# Nanobody mutations against a MarR family regulator

The target is a DNA-binding MarR family transcriptional regulator from Acidobacteriaceae.

Target sequence: MATAKKQRAAVVATEKLVELAEFRYRLRRFLSFSETASEAVGISAQQYQLLQVVAAVPAGQESSITYIAERMMVRHNSAVELVDRAEKAALVRRVADESDHRRSLVEITGRGAELLSQLVAQHLIEVEAEGPELVRTLQRLISARAATTRKGGER

Starting nanobody, numbered sequentially along its chain: EVQLVESGGGLVQPGGSLRLSCAASGFSRSVLLQAWYRQAPGKGRELVAGILLNGQLVYADSVKGRFTISRDNAKNTLYLQMNSLRPEDTAVYYCAAYWFGSGDDSGGGPYWGQGTLVTVSS

Modelled complex:
């Protein structure tokens, strides 16, 4: 009785570990695709992420260094360095903030917009191909009821 | 099939204006970037102006303040208003688009029009 209950609990824990490992693997595959796709068009994955942040700034917000640092989850000085490198690569440009002369805003360039659009199109195709399985693995992890309400075969 | 058809090119004197149009057909509404490019004789194709999906505009430095890009979504038509034209604006102007959901596996473009010639001379 107690030994069979401990074995059943161990099987459920192992199944959750396997599902969590699979979810992490699928997520890592997508991120690896993003790195490879970015490098193929001559920019880094961080430069791609910067372009997305700058181009997706919501109405009523401005693409400041502080905004970029927040959205990319990096320190302010890291965002400054990233913007400097991206400006040198002609992907973005700094423009003066007319409402606050102590800061600059970051605009996407035509070159940046072209590369961003190419990469977004590639990423949307990858999401169509690989996204359903990523969603299924996440759904199996979130649905604790599936492990506790399962009917029929025990392992 | 996706098609882009430019019109509105022609001969104009320096300081004059032209309005280019690009009619689009055969696609879904998932347009990532619509843009005008130009290619002068013996030179590479360069981006002149573009509209991103969220409405954000981009311009080449050489045309900023003189050219205005706009879009009529109901007509699926992209426009380029070119003012204060200079001889160095002489080029074939191409409409281009990057989009998703067209059934094309090319990664959403770029799709190109055939081009319209703009000549600026005295």

All structures and effects on binding here are computed estimates, not measurements.

## S106K/G109N

Is it correct to say that the S106K/G109N variant outperforms the starting nanobody? Yes, it is predicted to bind far better, and becomes the parent sequence.

Neither CDR3 position touches the target steadily, before or after. Elsewhere, binder L33 gains packing against target A113, and binder Q56 a hydrogen bond to the target's A55 backbone, so the benefit may be indirect.

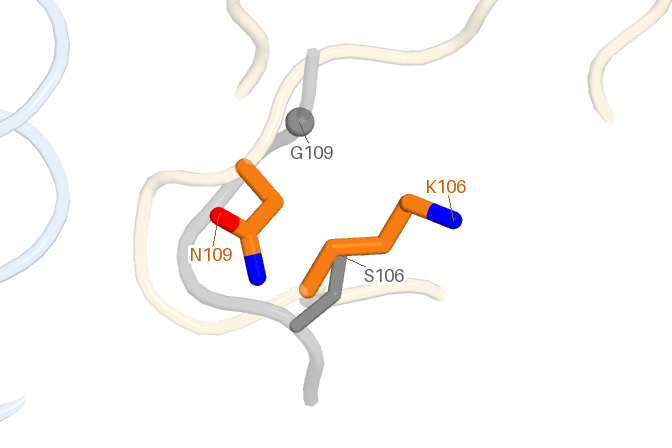
S106K/G109N, with old side chains gray and new ones orange; target residues, blue in close-ups, are too distant to appear. Throughout, dashed lines are the polar contacts of just the one model drawn; the text follows the consensus of the predictions, so the two can differ.

## L33F/F100P

Does L33F/F100P leave affinity unchanged? No, predicted affinity increases, and both mutations are kept.

In CDR1, F33 retains leucine's contacts with target A113 and S117 and adds E114, suggesting that the broad ring covers this helix better. In CDR3, P100 rests on target A121 and L124, whereas phenylalanine reached L124, I125 and E128. Either mutation could supply the gain.

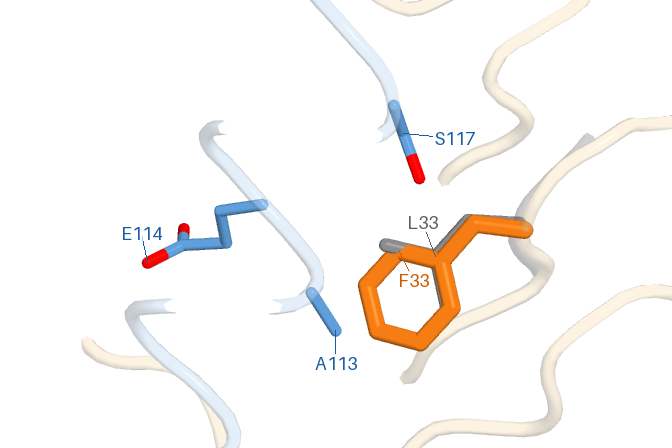
L33F beside target A113, E114 and S117.

## L32Y/Y98Q

Were the binder to carry L32Y/Y98Q, how would it fare? It is expected to bind far worse, so the parent sequence stays.

CDR1's Y32 keeps leucine's contacts with target V120 and A121, reaches L124 and hydrogen-bonds to the S117 and A121 backbone. CDR3's Q98 still meets target S117 but loses Q118, while binder F33 loses its packing on target E114 and binder Y37 its hydrogen bond there. Extra bulk at 32 or the missing ring at 98 may shift the binder.

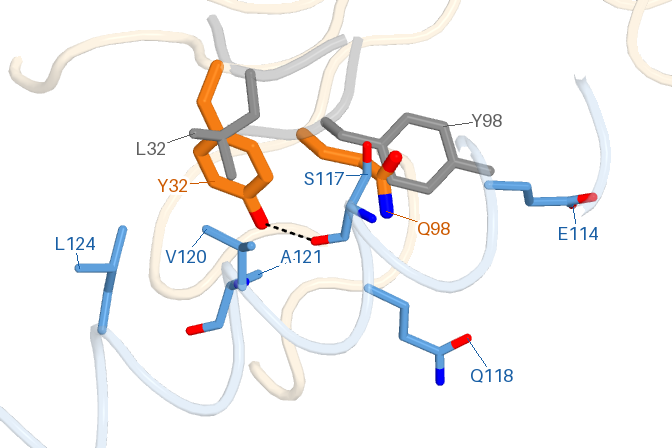
L32Y/Y98Q among target E114, S117, Q118, V120, A121 and L124.

## F33K/S102R

How does F33K/S102R affect the thermodynamic favourability of binding? It falls steeply in the prediction, and the pair is dropped.

The variant cannot be placed reliably on the target. Lysine replaces the ring lying against target A113, E114 and S117 with a flexible, charged chain that is probably costly to bury. CDR3's S102 has no stable contact to lose, though arginine there may also hurt.

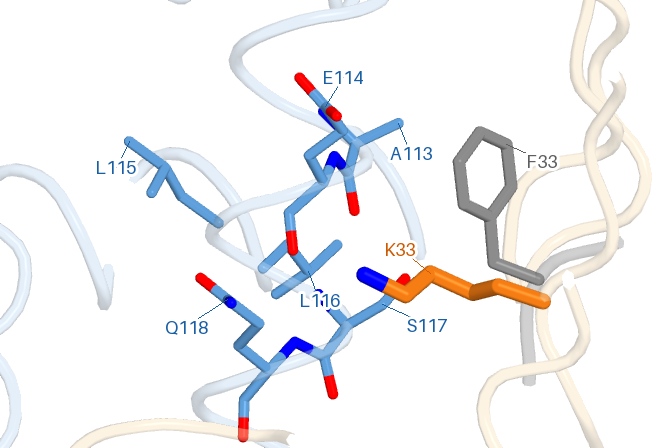
F33K overlaid on the parent's pose, near target A113 through Q118.

## F33I/P100A

Does F33I/P100A weaken or strengthen binding? It greatly weakens predicted binding, and neither mutation is kept.

No trustworthy pose emerges. Isoleucine, branched near the backbone, may fit target A113, E114 and S117 poorly, while alanine gives up proline's rigidity and offers less surface to target A121 and L124.

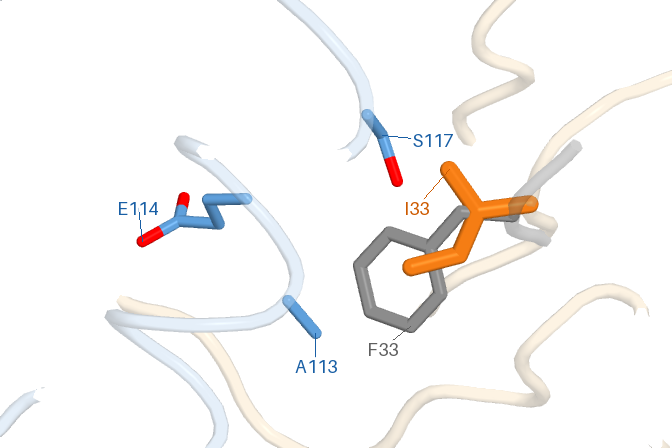
F33I overlaid on the parent's pose, near target A113, E114 and S117.

## R29I/Y98E

Does the R29I/Y98E variant outperform the parent sequence? No, it is predicted to bind far worse and is discarded.

CDR1 position 29 has no steady contact with either side chain. Binder E98 touches target S117 and A121, where tyrosine touches S117 and Q118. Binder F33 loses target E114, and binder P100 loses target A121, although binder L32 gains target L124. As with Y98Q, removing the ring may be costly, and a carboxylate may suit the neighbourhood of target E114 badly.

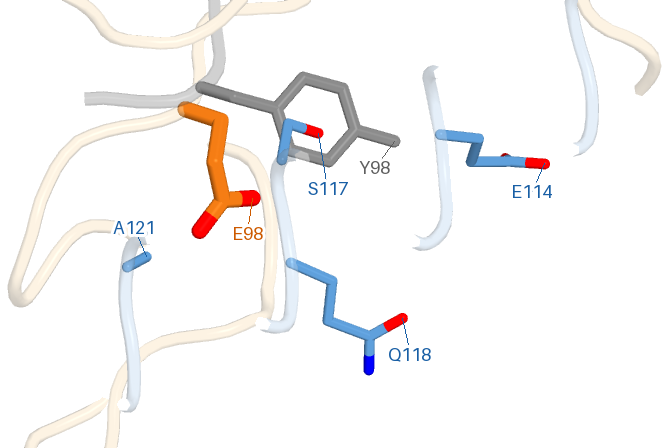
Y98E beside target E114, S117, Q118 and A121.

## F33R/G107I

Does F33R/G107I leave affinity intact? No, computed affinity drops sharply, and the parent sequence stands.

Without a reliable pose, the new contacts are unknown. Arginine, like lysine, brings charge to a packing position. In CDR3, isoleucine could also distort the backbone through which G107 hydrogen-bonds to target Q122.

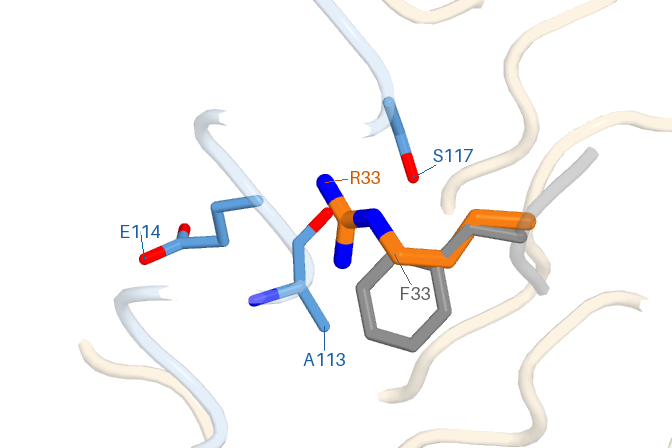
F33R overlaid on the parent's pose, near target A113, E114 and S117.

## G103A/G107S

How would a binder carrying G103A/G107S fare against the target? It is predicted to bind better, and becomes the parent sequence.

Binder S107 keeps glycine's backbone hydrogen bond to target Q122 and adds one to Q118, while binder K106 now leans on target I125. Position 103 remains without steady contact. Replacing flexible glycines may settle CDR3, though this round cannot separate the two mutations.

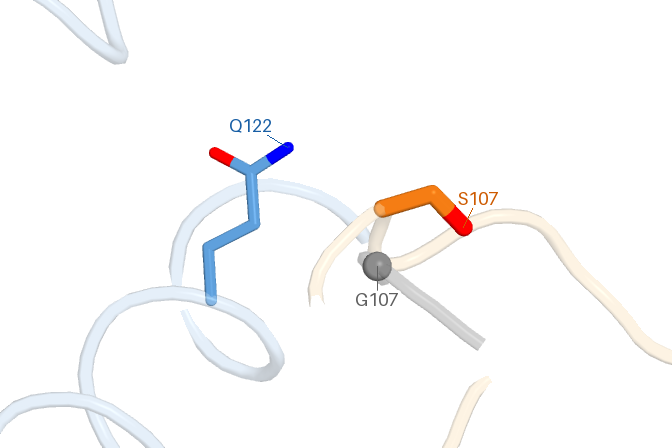
G107S beside target Q122.

## P100F/G108T

What does P100F/G108T do to the favourability of binding? It goes down in the model, so the pair is set aside.

Binder F100 keeps target L124 but loses A121. Binder T108 packs against target A121 and Q122, which glycine only grazes, and binder A103 reaches target E128. However, binder S107 and N109 lose their hydrogen bonds to target Q118, and S107 also its bond to Q122. The larger side chains seem to rearrange CDR3 unprofitably.

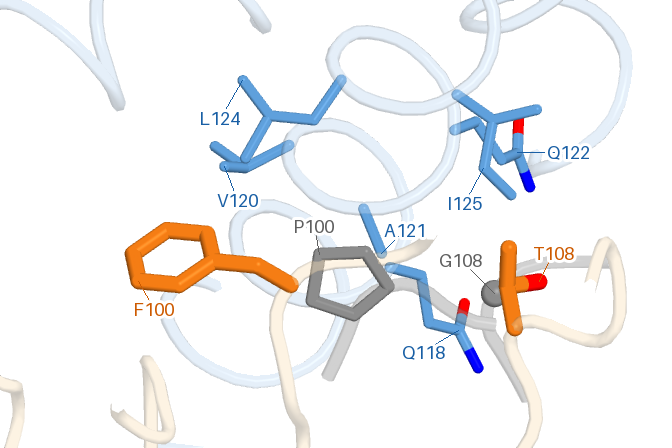
P100F/G108T among target Q118, V120, A121, Q122, L124 and I125.

## Q56R/S102F

Does Q56R/S102F weaken or strengthen binding? It weakens modelled binding and is not carried forward.

CDR2's Q56 hydrogen-bonds to the target's A55 backbone, whereas the longer arginine merely brushes V54, A55, V57 and I108. Position 102 skims target I125 either way, but binder K106 loses that residue, and framework L47 loses target E114. The missing hydrogen bond plausibly contributes.

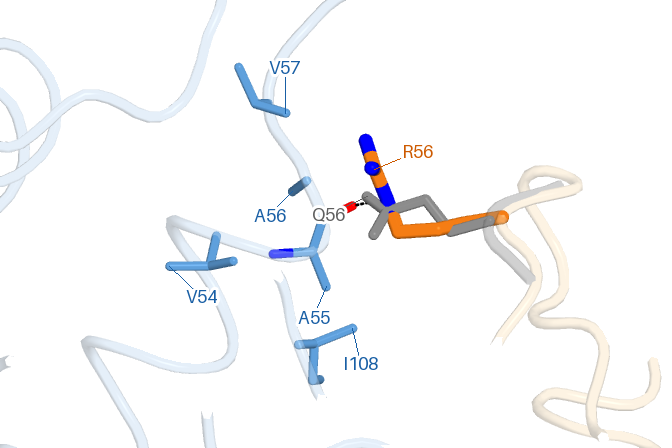
Q56R beside target V54, A55, A56, V57 and I108.

## L32I/N54S

Is it correct to say that L32I/N54S outperforms the parent sequence? Yes, predicted binding improves, and both mutations are kept.

Binder I32 adds target S117 to leucine's contacts with V120 and A121. CDR2's smaller S54 preserves asparagine's hydrogen bond to the target's A55 backbone, and binder L52 gains target I108. Together, these conservative changes appear to tighten the fit.

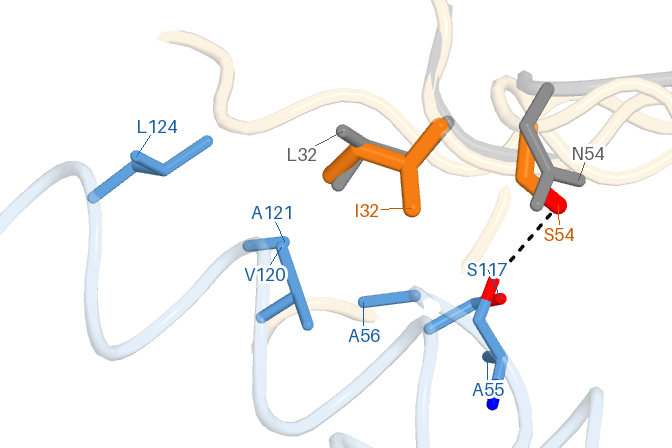
L32I/N54S with target A55, A56, S117, V120, A121 and L124.

## Q56S/N109I

Does Q56S/N109I leave affinity intact? No, predicted affinity drops, and the parent sequence is retained.

Binder Q56 here hydrogen-bonds to the backbone of target V54 and A55; serine, apparently too short, scarcely reaches A55. At binder position 109, nonpolar isoleucine forfeits asparagine's hydrogen bond to target Q118. Either loss could matter.

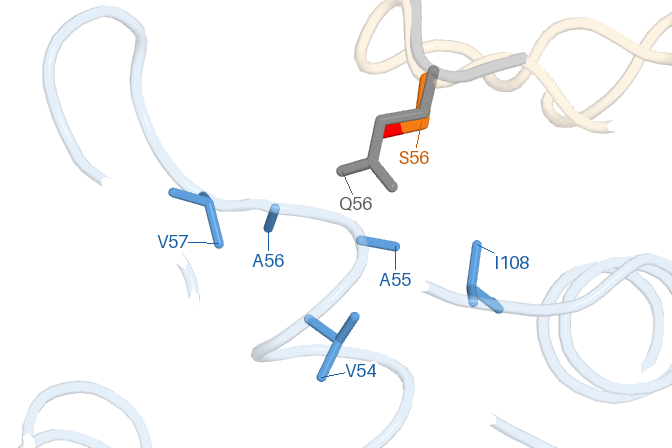
Q56S beside target V54, A55, A56, V57 and I108.

## F33I/S54M

Were the binder to carry F33I/S54M, how would it fare? It is expected to bind far worse, and the pair is dropped.

Binder I33 keeps target S117 but loses A113. Binder M54 only grazes target A55 and A56, without serine's hydrogen bond, and binder P100 loses target A121. F33I has now fared badly with different partners, which casts suspicion on it without isolating it.

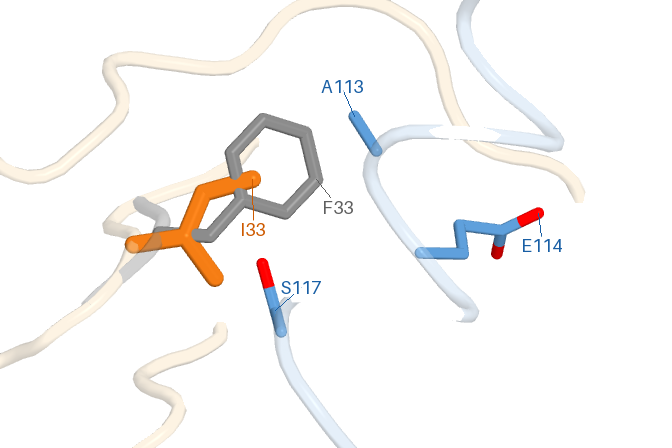
F33I beside target A113, E114 and S117.

## F33V/S107R

How is the favourability of binding affected by F33V/S107R? It is computed to fall greatly, so neither mutation stays.

The pose is too uncertain to read. Valine may be too short to span target A113 and S117 as phenylalanine does, and arginine may crowd CDR3 near target Q118 and Q122.

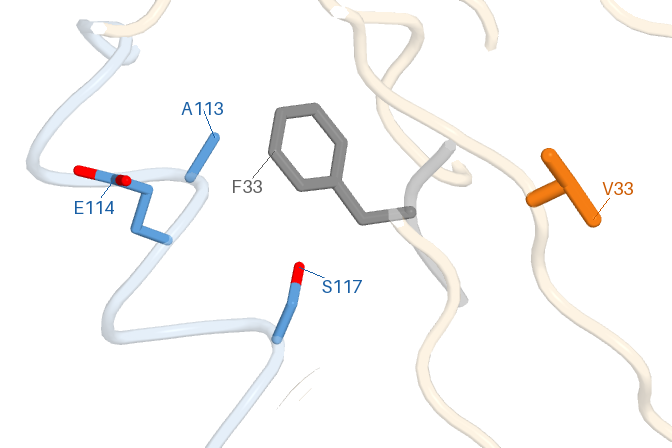
F33V overlaid on the parent's pose, near target A113, E114 and S117.

## S107T/G108A

Does S107T/G108A weaken or strengthen binding? Neither; predicted binding is about the same, and the parent sequence stays.

Both new residues lack steady contacts. Position 107's backbone hydrogen bonds to target Q118 and Q122 vanish, as do binder N109's bond to Q118 and binder K106's packing on target I125. The contacts do not explain the unchanged outcome.

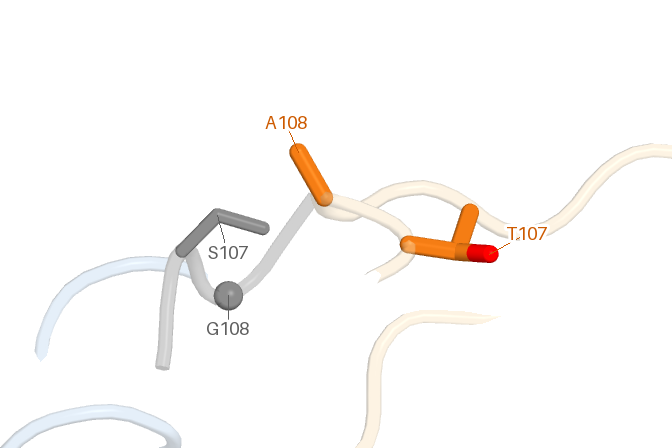
S107T/G108A, with the parent overlaid on the new pose and no target residue near enough to draw.

## What this target wants from a binder

The best design overall carries L32I/L33F/N54S/F100P/G103A/S106K/G107S/G109N and is predicted to bind far better than the start, with a confidently modelled interface.

Final sequence: EVQLVESGGGLVQPGGSLRLSCAASGFSRSVIFQAWYRQAPGKGRELVAGILLSGQLVYADSVKGRFTISRDNAKNTLYLQMNSLRPEDTAVYYCAAYWPGSADDKSGNPYWGQGTLVTVSS

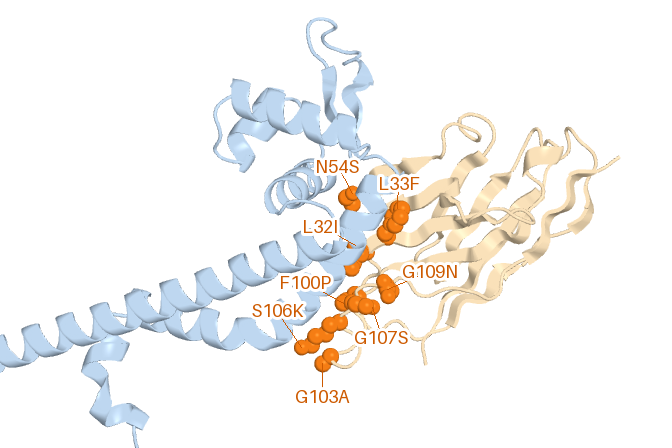
The final complex, with the target pale blue, the binder pale orange and side chains that differ from the start as orange spheres.

The predictions favor nonpolar packing along the target's helical surface from A113 to I125. On the binder, that means an aliphatic residue at 32, phenylalanine at 33, tyrosine at 98 and compact proline at 100. They also favor hydrogen-bond donors of suitable length, binder S54 and Q56, facing the target backbone around A55.

Binder Y37 hydrogen-bonds to target E114, and binder L47, L52 and V58 pack around target I108 to E114, though none of these is varied. Binder R29 forms a salt bridge with target E128. Small polar residues at binder 107 and 109 suit target Q118 and Q122, although their hydrogen bonds appear dispensable.

Because the mutations come in pairs, each preference is an inference. The predictions disfavor binders with charged or β-branched residues at 33, glutamine or glutamate at 98, arginine or serine at 56, or bulky replacements at 32, 54, 100 and 107.